The binder covers a largely helical face of its target, a DUF4180 domain-containing protein from Bacteroidota. On this surface, leucine and phenylalanine side chains lie among polar and charged ones. The binder is a 69-residue minibinder that meets it with two helices.

Target sequence: MEIQFEFYENGETKVAELLSRTLIHSAAEMLDIMMGAYYQGASSLIIHQGHLSGSFFDLKTGVAGDILQKFSTYRMRLAIIGKFDNFSSKSLADFIRESNKFGRINFCGNIEEARLALSK

Starting binder: MSEVEKQIIELAKIFAMQFKVRMKDLERAKDDIEKQKEVVEDMEKLVERESKRFKELLKELLKELEEEQ

The two are predicted to dock like this:
């Protein structure tokens, strides 16, 4: 699987945006992508909502929690660009709100919001 | 603070955040025992996953402490 990124300079940090059209089903698949960005010098990753399978958004699967822990372990931050203002469940809405407060995984509406969240 | 110590502290914060989400789910399930059972089952799975991570980091901490001698 060939993974392509676009890189941004975000102050003194390097941010990788995932360009490849791929669907991420698990924390293991996310780890491969994250490590690809990490080894190219990025400390943060930007992806789009469409990169994530539905299992991420079903909290009972544990996928989101596992991904959060992987990013924490490697001291990487994630921003996910998408439409999150019409939540399908209250659990997911709470997770998004709390995750945005924590700042490890950030849910954003556009690239400018993603870059701002990753600069904090 | 060492990298291992920082990882343990952050793991605890992440666990608390994820657990808080489930506690709100439990509040919403007031008077619905079947939904309450589902939430508790999910909480148990969360605890099991995170306890394994805690145990691994505690092993790394002990190793680090032994190396400081």
């Amino acid at each position: 699987m060939e993974i392509q990124f676009e890189f941004y300079e975000n102050g003194e940090t390097k941010v990788a945006e995932l360009l490849s059209r791929t669907l991420i089903h698990s924390a293991a698949e996310m780890l491969d992508i994250m490590m690809g960005a990490y080894y190219q010098g990025a400390s943060s990753l930007i992806i789009h909502q469409g990169h994530l399978s539905g299992s991420f958004f079903d909290l009972k699967t544990g996928v989101a929690g596992d991904i959060l822990q992987k990013f924490s372990t490697y001291r990487m931050r994630l921003a996910i660009i998408g439409k999150f203002d019409n939540f399908s469940s209250k659990s997911l809405a709470d997770f998004i709100r709390e995750s945005n407060k924590f700042g490890r995984i950030n849910f954003c509406g556009n690239i400018e919001e993603a870059r701002l969240a990753l600069s904090k | 603070m060492s990298e291992v110590e920082k990882q343990i502290i952050e793991l605890a914060k992440i666990f608390a955040m994820q657990f808080k989400v489930r506690m709100k789910d439990l509040e919403r399930a007031k008077d619905d025992i079947e939904k309450q059972k589902e939430v508790v089952e999910d909480m148990e799975k969360l605890v099991e996953r995170e306890s394994k991570r805690f145990k691994e980091l505690l092993k790394e901490l002990l190793k680090e402490l032994e190396e400081e001698q």

All structures and effects on binding described here come from computation, not experiment. Every replacement is made in the binder, and each trial is compared with the working design, the best one up to that point.

## Trial 1

I need a binder at least as good as the starting design. Does replacing Lys24 with Arg and Glu50 with Tyr clear that bar?

Prediction: No, it falls far short. Arg24 gains a salt bridge to target Glu98 but stays near the like-charged target Arg97. Tyr50 only grazes target Gly65, giving up the glutamate's hydrogen bond and packing with target Gln69. The binder also loses contacts with target Lys60 and Thr73. Together these losses may outweigh the new bridge.

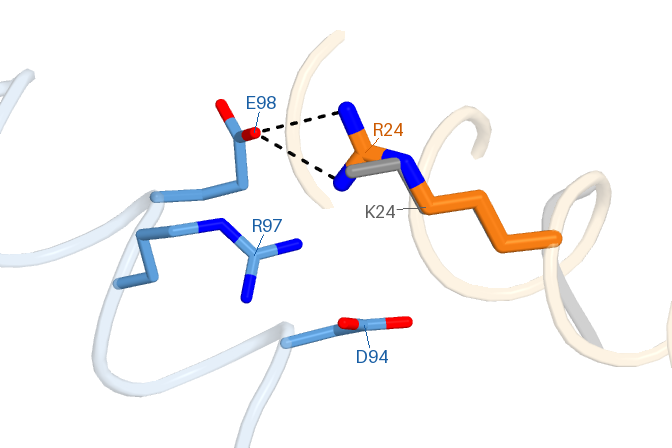
Lys24 to Arg near target Asp94, Arg97 and Glu98, with the old side chain gray, the new one orange and target residues blue. Throughout, dashed lines are the polar contacts of just the one model drawn; the description keeps to bonds found in a majority of the models.

## Trial 2

Do Glu3 to Arg and Glu50 to Tyr bring about stronger binding?

Prediction: No, binding weakens greatly. Arg3 cannot keep the glutamate's salt bridge to target Arg75, and Tyr50 again lets go of target Gln69. Binder Arg53 gains a hydrogen bond to that glutamine, but Gln7 loses its bond to the backbone of target Thr73. Tyr50 is common to both setbacks, though neither tests it alone.

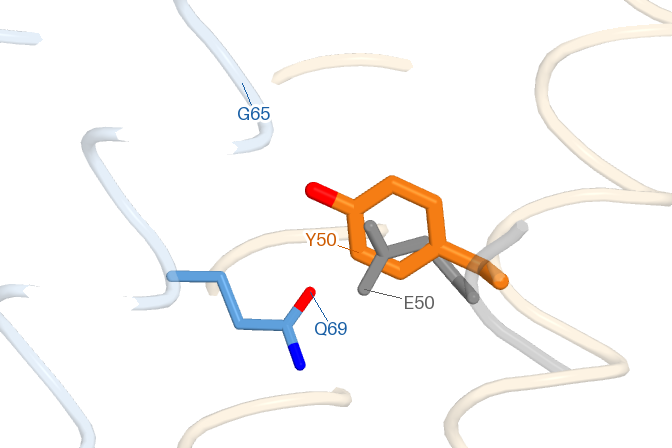
Glu50 to Tyr near target Gly65 and Gln69.

## Trial 3

What would you expect from Gln18 to Ser, Lys24 to Tyr, Arg28 to His and Arg49 to Lys?

Prediction: Probably much weaker binding. No reliable bound arrangement emerges. In the working design, Arg28 pairs with target Asp94 and Arg49 with target Asp66. Shorter side chains may reach these acids less well, but the blame cannot be assigned.

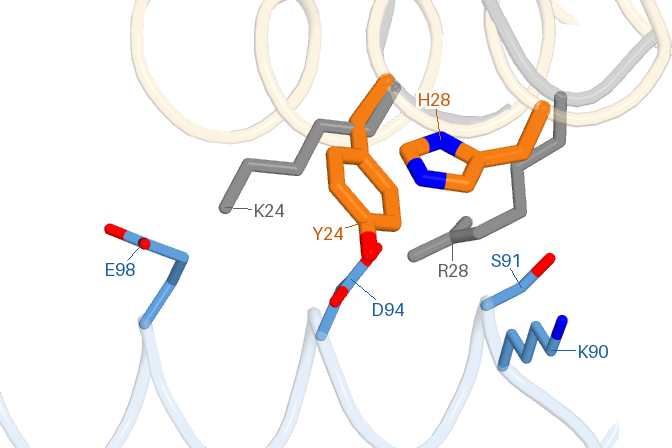
Arg28 to His and Lys24 to Tyr, laid onto the earlier pose, near target Lys90, Ser91, Asp94 and Glu98.

## Trial 4

Do Glu3 to Arg, Gln18 to Glu, Asp31 to Gly and Arg53 to Tyr compromise binding?

Prediction: No, they improve it, and this becomes the working design. On the second helix, Tyr53 exchanges a salt bridge with target Asp66 for a hydrogen bond and still packs against target Gln69. Tyrosine suits both jobs, with its hydroxyl and broad ring. Glu18 touches the target only lightly, while Arg3 and the loop residue Gly31 make no lasting contact. Salt bridges from binder positions 3 and 49 disappear, so the contacts do not readily explain the gain.

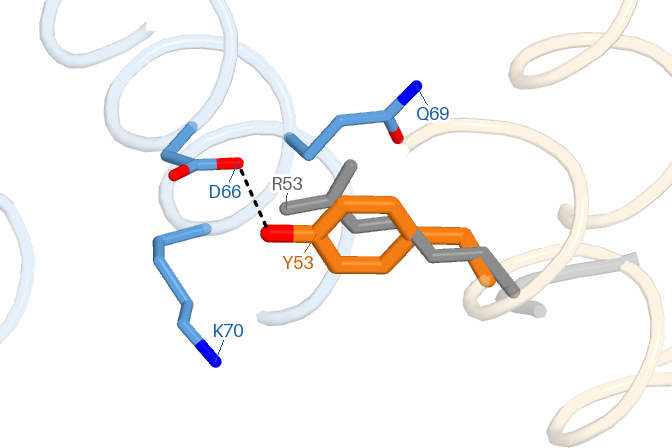
Arg53 to Tyr near target Asp66, Gln69 and Lys70.

## Trial 5

Is a variant with Ile14 to Ser and Met17 to Gln at least as good as the working design?

Prediction: No, it is far worse, and its placement on the target is uncertain. From the first helix, Ile14 rests on target Leu68, Gln69 and Phe102, and Met17 on target Phe95 and Glu98. Polar replacements probably cover this hydrophobic patch poorly.

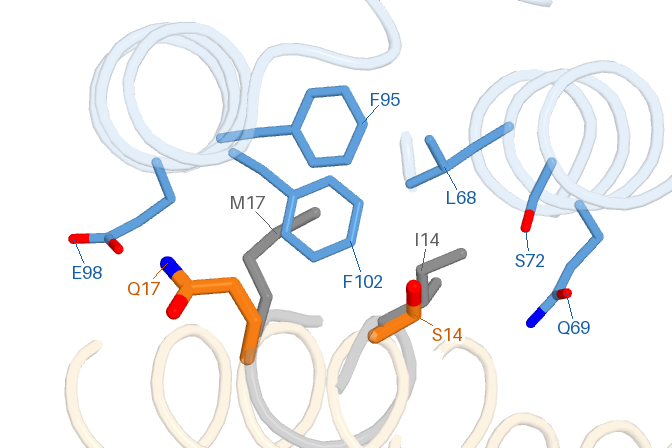
Ile14 to Ser and Met17 to Gln, laid onto the earlier pose, near target Leu68, Gln69, Phe95 and Phe102.

## Trial 6

Do Glu10 to Asp, Lys13 to Arg, Met17 to His and Glu50 to Pro strengthen binding?

Prediction: No, they weaken it sharply. The binder shifts to a different pose. Asp10 meets target Tyr38 in place of Ser72, Phe102 and Arg104, and Arg13 leaves target Phe102. His17 lands on target Tyr74 and Pro50 on target Met35. A shortened acid, a more polar residue at 17 and a proline within a helix could each unsettle the original fit.

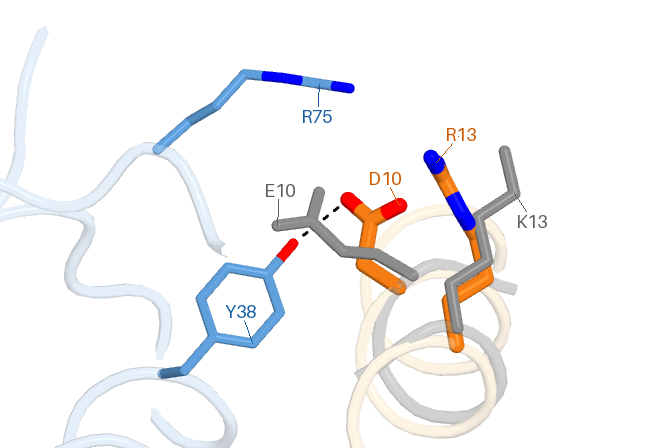
Glu10 to Asp and Lys13 to Arg, with the old binder laid onto the new pose, near target Tyr38 and Arg75.

## Trial 7

What are Gln7 to Asn and Glu50 to Tyr likely to do to binding?

Prediction: Probably strengthen it, so both are carried forward. The shorter Asn7 keeps the hydrogen bond to the backbone of target Thr73. Binder Glu10 gains packing on target Ser72 and a salt bridge to target Arg75, while Glu18 settles against target Phe95. Tyr50 again trades target Gln69 for a glancing touch on Gly65. The Thr73 bond was lost in the earlier Tyr50 variants, which suggests that the tyrosine's effect depends on the rest of the binder.

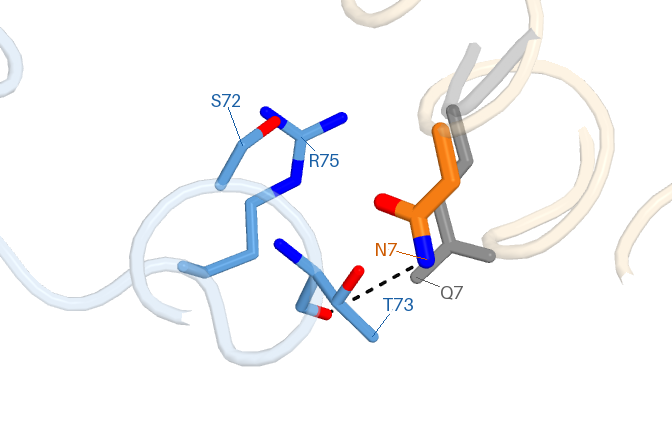
Gln7 to Asn near target Ser72, Thr73 and Arg75.

## Trial 8

Is binding compromised by Asn7 to Glu, Lys20 to Glu, Arg28 to Tyr and Tyr50 to Asn?

Prediction: Yes, severely, and no dependable complex is found. Lys20 and Arg28 normally pair with target Glu98 and Asp94. Reversing one charge and removing the other probably suits this acidic stretch badly. Glu7 also lacks the amide that can donate a hydrogen bond to the backbone of target Thr73.

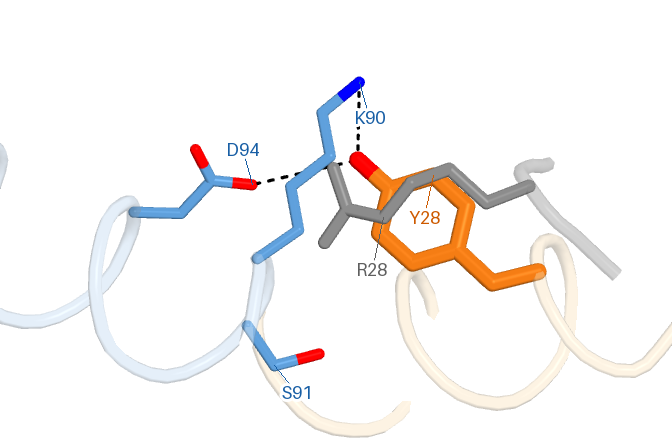
Arg28 to Tyr near target Lys90, Ser91 and Asp94.

## Trial 9

Does a variant with Met17 to Gly, Asp25 to Asn, Arg28 to Lys and Tyr53 to Phe hold its own against the working design?

Prediction: No, it falls far behind, without a clear binding position. Glycine removes the side chain covering target Phe95 and tends to loosen a helix. Phe53 lacks the hydroxyl for bonding to target Asp66. Either could contribute, as could the milder changes beside target Ser91 and Asp94.

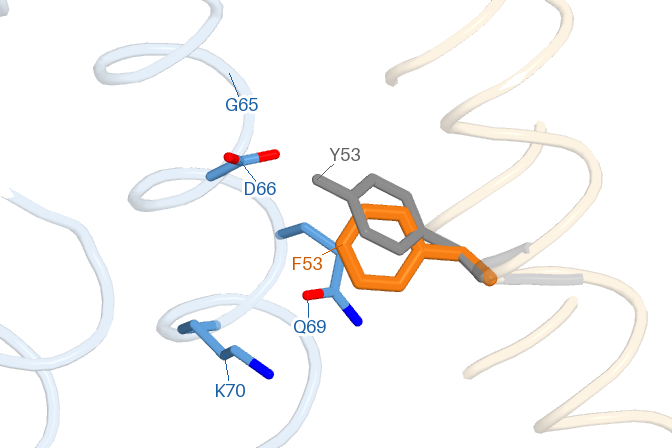
Tyr53 to Phe, laid onto the earlier pose, near target Gly65, Asp66, Gln69 and Lys70.

## Trial 10

Does binding tighten with Lys24 to Arg, Asp25 to Ser, Tyr53 to Pro and Glu68 to Gly?

Prediction: No, it stays about the same, and the working design is retained. Arg24 adds a salt bridge to target Glu98. Ser25 keeps a hydrogen bond to target Ser91 while removing a negative charge beside target Asp94. These gains may offset Pro53 losing target Asp66 and Asn7 losing target Thr73. Binder position 68 has no steady contact in either form.

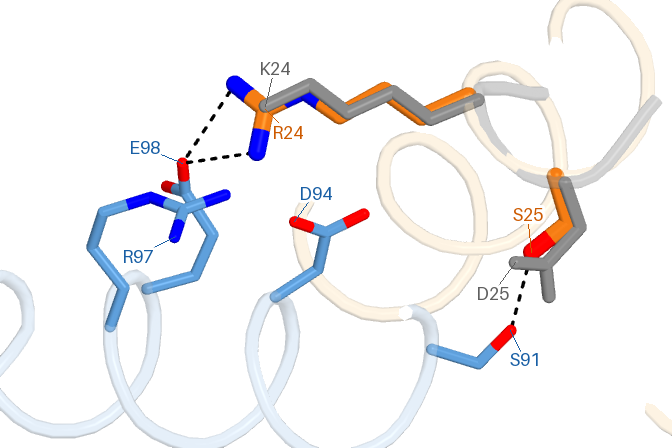
Lys24 to Arg and Asp25 to Ser near target Ser91, Asp94, Arg97 and Glu98.

## Trial 11

What effect, if any, would you expect from Ile14 to Leu, Lys24 to Arg, Asp25 to Ala and Tyr53 to Ala?

Prediction: Probably little or none, so the working design stays. Leu14 covers target Leu68 and Phe102 as isoleucine does. Arg24 bridges to target Asp94 and Glu98, while Ala25 sheds both the unfavorable charge and the hydrogen bond to target Ser91. Ala53 gives up target Asp66 and only brushes Gln69, so the tyrosine appears dispensable in this combination.

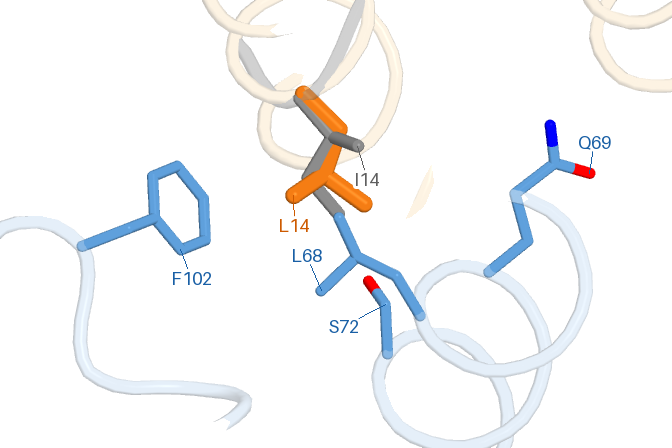
Ile14 to Leu near target Leu68, Gln69, Ser72 and Phe102.

## Trial 12

Do Glu18 to Ala, Arg28 to Lys, Gly31 to Asp and Tyr53 to Arg harm binding?

Prediction: Yes, greatly, and the binder cannot be placed with confidence. Ala18 shortens a side chain that lies against target Phe95, and Lys28 may not reproduce arginine's contacts with target Lys90 and Asp94. Asp31 and Arg53 both restore starting residues. The cause remains unresolved.

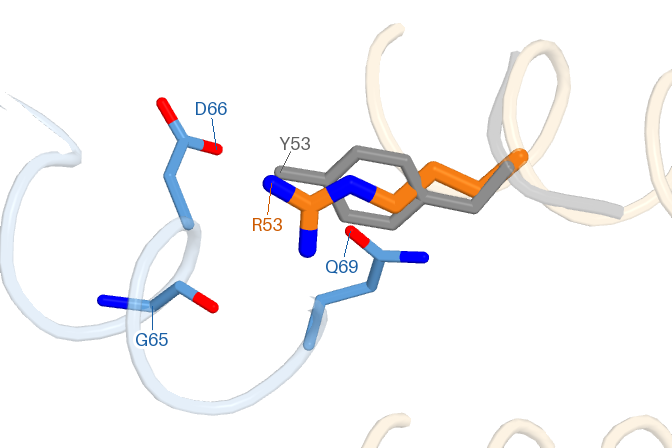
Tyr53 to Arg, laid onto the earlier pose, near target Gly65, Asp66 and Gln69.

## Trial 13

Does the variant with Lys13 to Gln, Met17 to Leu, Lys24 to Arg and Asp25 to Ala measure up to the working design?

Prediction: Yes, it surpasses it and takes its place. Leu17 keeps methionine's contacts with target Phe95 and Glu98 and also reaches Phe102, on which Gln13 still packs. Arg24 lies against target Asp94 and pairs with Glu98. Ala25 removes the charge beside Asp94, and binder Arg28 now hydrogen-bonds to target Ser91. Fuller hydrophobic cover and better charge matching plausibly act together.

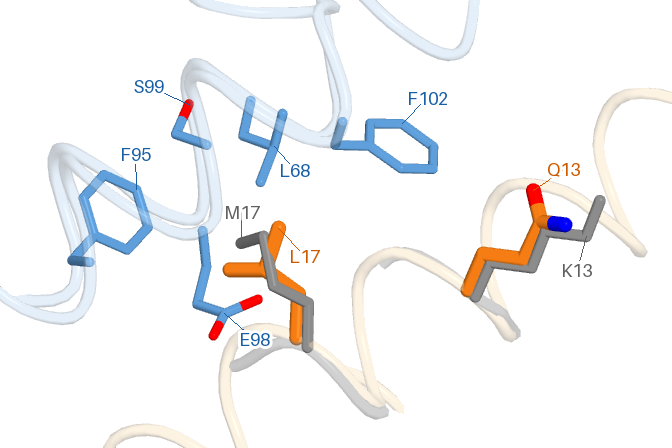
Met17 to Leu and Lys13 to Gln near target Leu68, Phe95, Glu98 and Phe102.

## Trial 14

Do Arg28 to Tyr, Asp42 to Ser, Arg49 to Val and Tyr53 to Phe yield stronger binding?

Prediction: No, much weaker, with no trustworthy pose. Val49 and Phe53 can supply neither the salt bridge nor the hydrogen bond to target Asp66. The other replacements alter residues that pack against target Lys90 and Lys60. Disturbing both helices at once may be too costly.

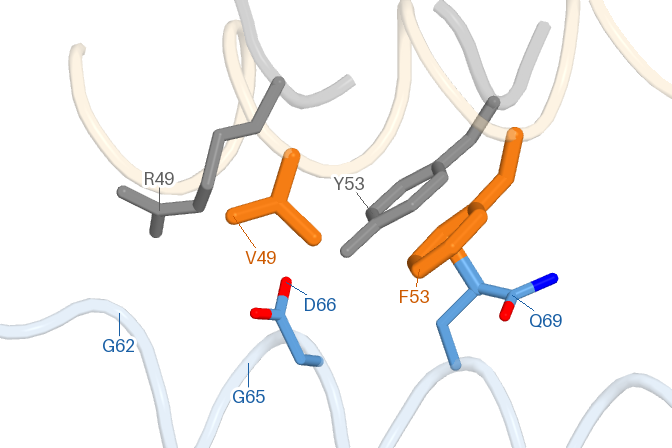
Tyr53 to Phe and Arg49 to Val near target Gly62, Gly65, Asp66 and Gln69.

## Trial 15

How would you expect binding to respond to Arg3 to Phe, Ile14 to Lys, Leu17 to Met and Arg49 to Lys?

Prediction: It probably weakens a great deal. The binder moves, bringing Lys14 and Met17 to target Tyr39 and Lys49 to target Asp32 instead of Asp66. Phe3 loses arginine's packing on target Arg75. Lys14 is a likely cause, since the original pose would put its charge against target Leu68 and Phe102, but it is not tested alone.

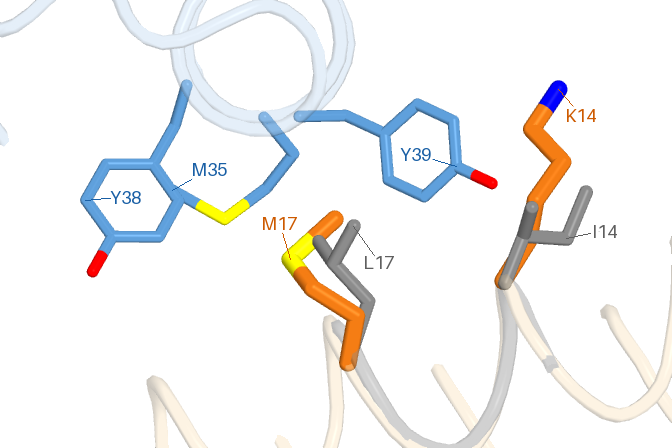
Leu17 to Met and Ile14 to Lys, with the old binder laid onto the new pose, near target Met35, Tyr38 and Tyr39.

## Trial 16

Do Asn7 to Leu and Tyr50 to Trp compromise binding?

Prediction: Yes, by a wide margin. Leu7 packs on target Thr73 but cannot make asparagine's hydrogen bonds to that residue's backbone and to target Arg75. Binder Arg3 and Glu10 also lose hold of Arg75. Trp50 reaches target Gln69, yet the added packing apparently fails to repay the loss of this polar network.

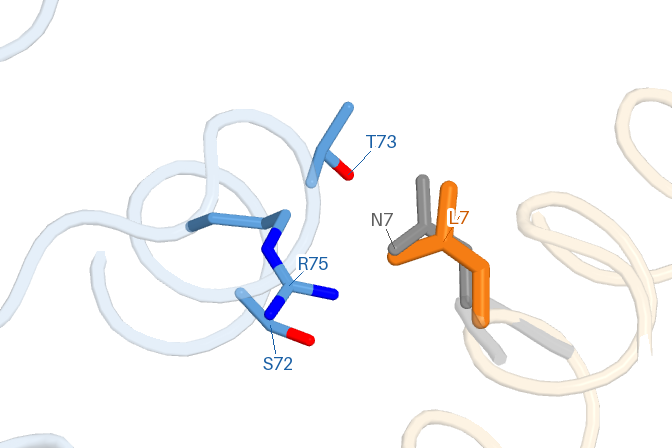
Asn7 to Leu near target Ser72, Thr73 and Arg75.

## What does this target want from a binder?

The best design comes from trial 13 and retains the replacements from trials 4 and 7. It is predicted to bind far better than the starting design, with a confidently modelled interface.

Final binder: MSRVEKNIIELAQIFALEFKVRMRALERAKGDIEKQKEVVEDMEKLVERYSKYFKELLKELLKELEEEQ

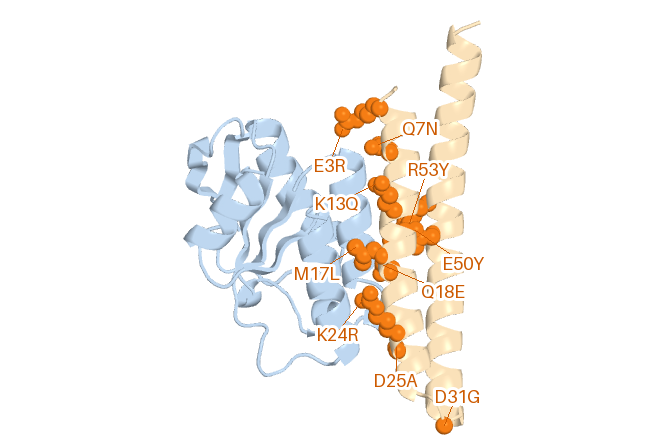
The final complex, with the target pale blue, the binder pale orange and side chains that differ from the start as orange spheres.

The predictions favor a hydrophobic center on the first helix: Ile or Leu at 14, Leu at 17 and Val21, together covering target Leu68, Phe95 and Phe102. Toward the start of that helix, they favor a small amide at 7 for target Thr73 and Arg75, and Glu10 for target Ser72, Arg75 and Arg104. Further along, they favor positive side chains at 20, 24 and 28 around target Asp94 and Glu98, with a small neutral residue at 25. On the second helix, Arg49 and Tyr53 engage target Asp66, although the tyrosine can be lost in some combinations.

The modelled results argue against polar residues or glycine at 14 and 17, leucine at 7, an acid at 20, replacing Arg28, and removing both partners of target Asp66. Every trial combines replacements, so these preferences are inferences from combinations.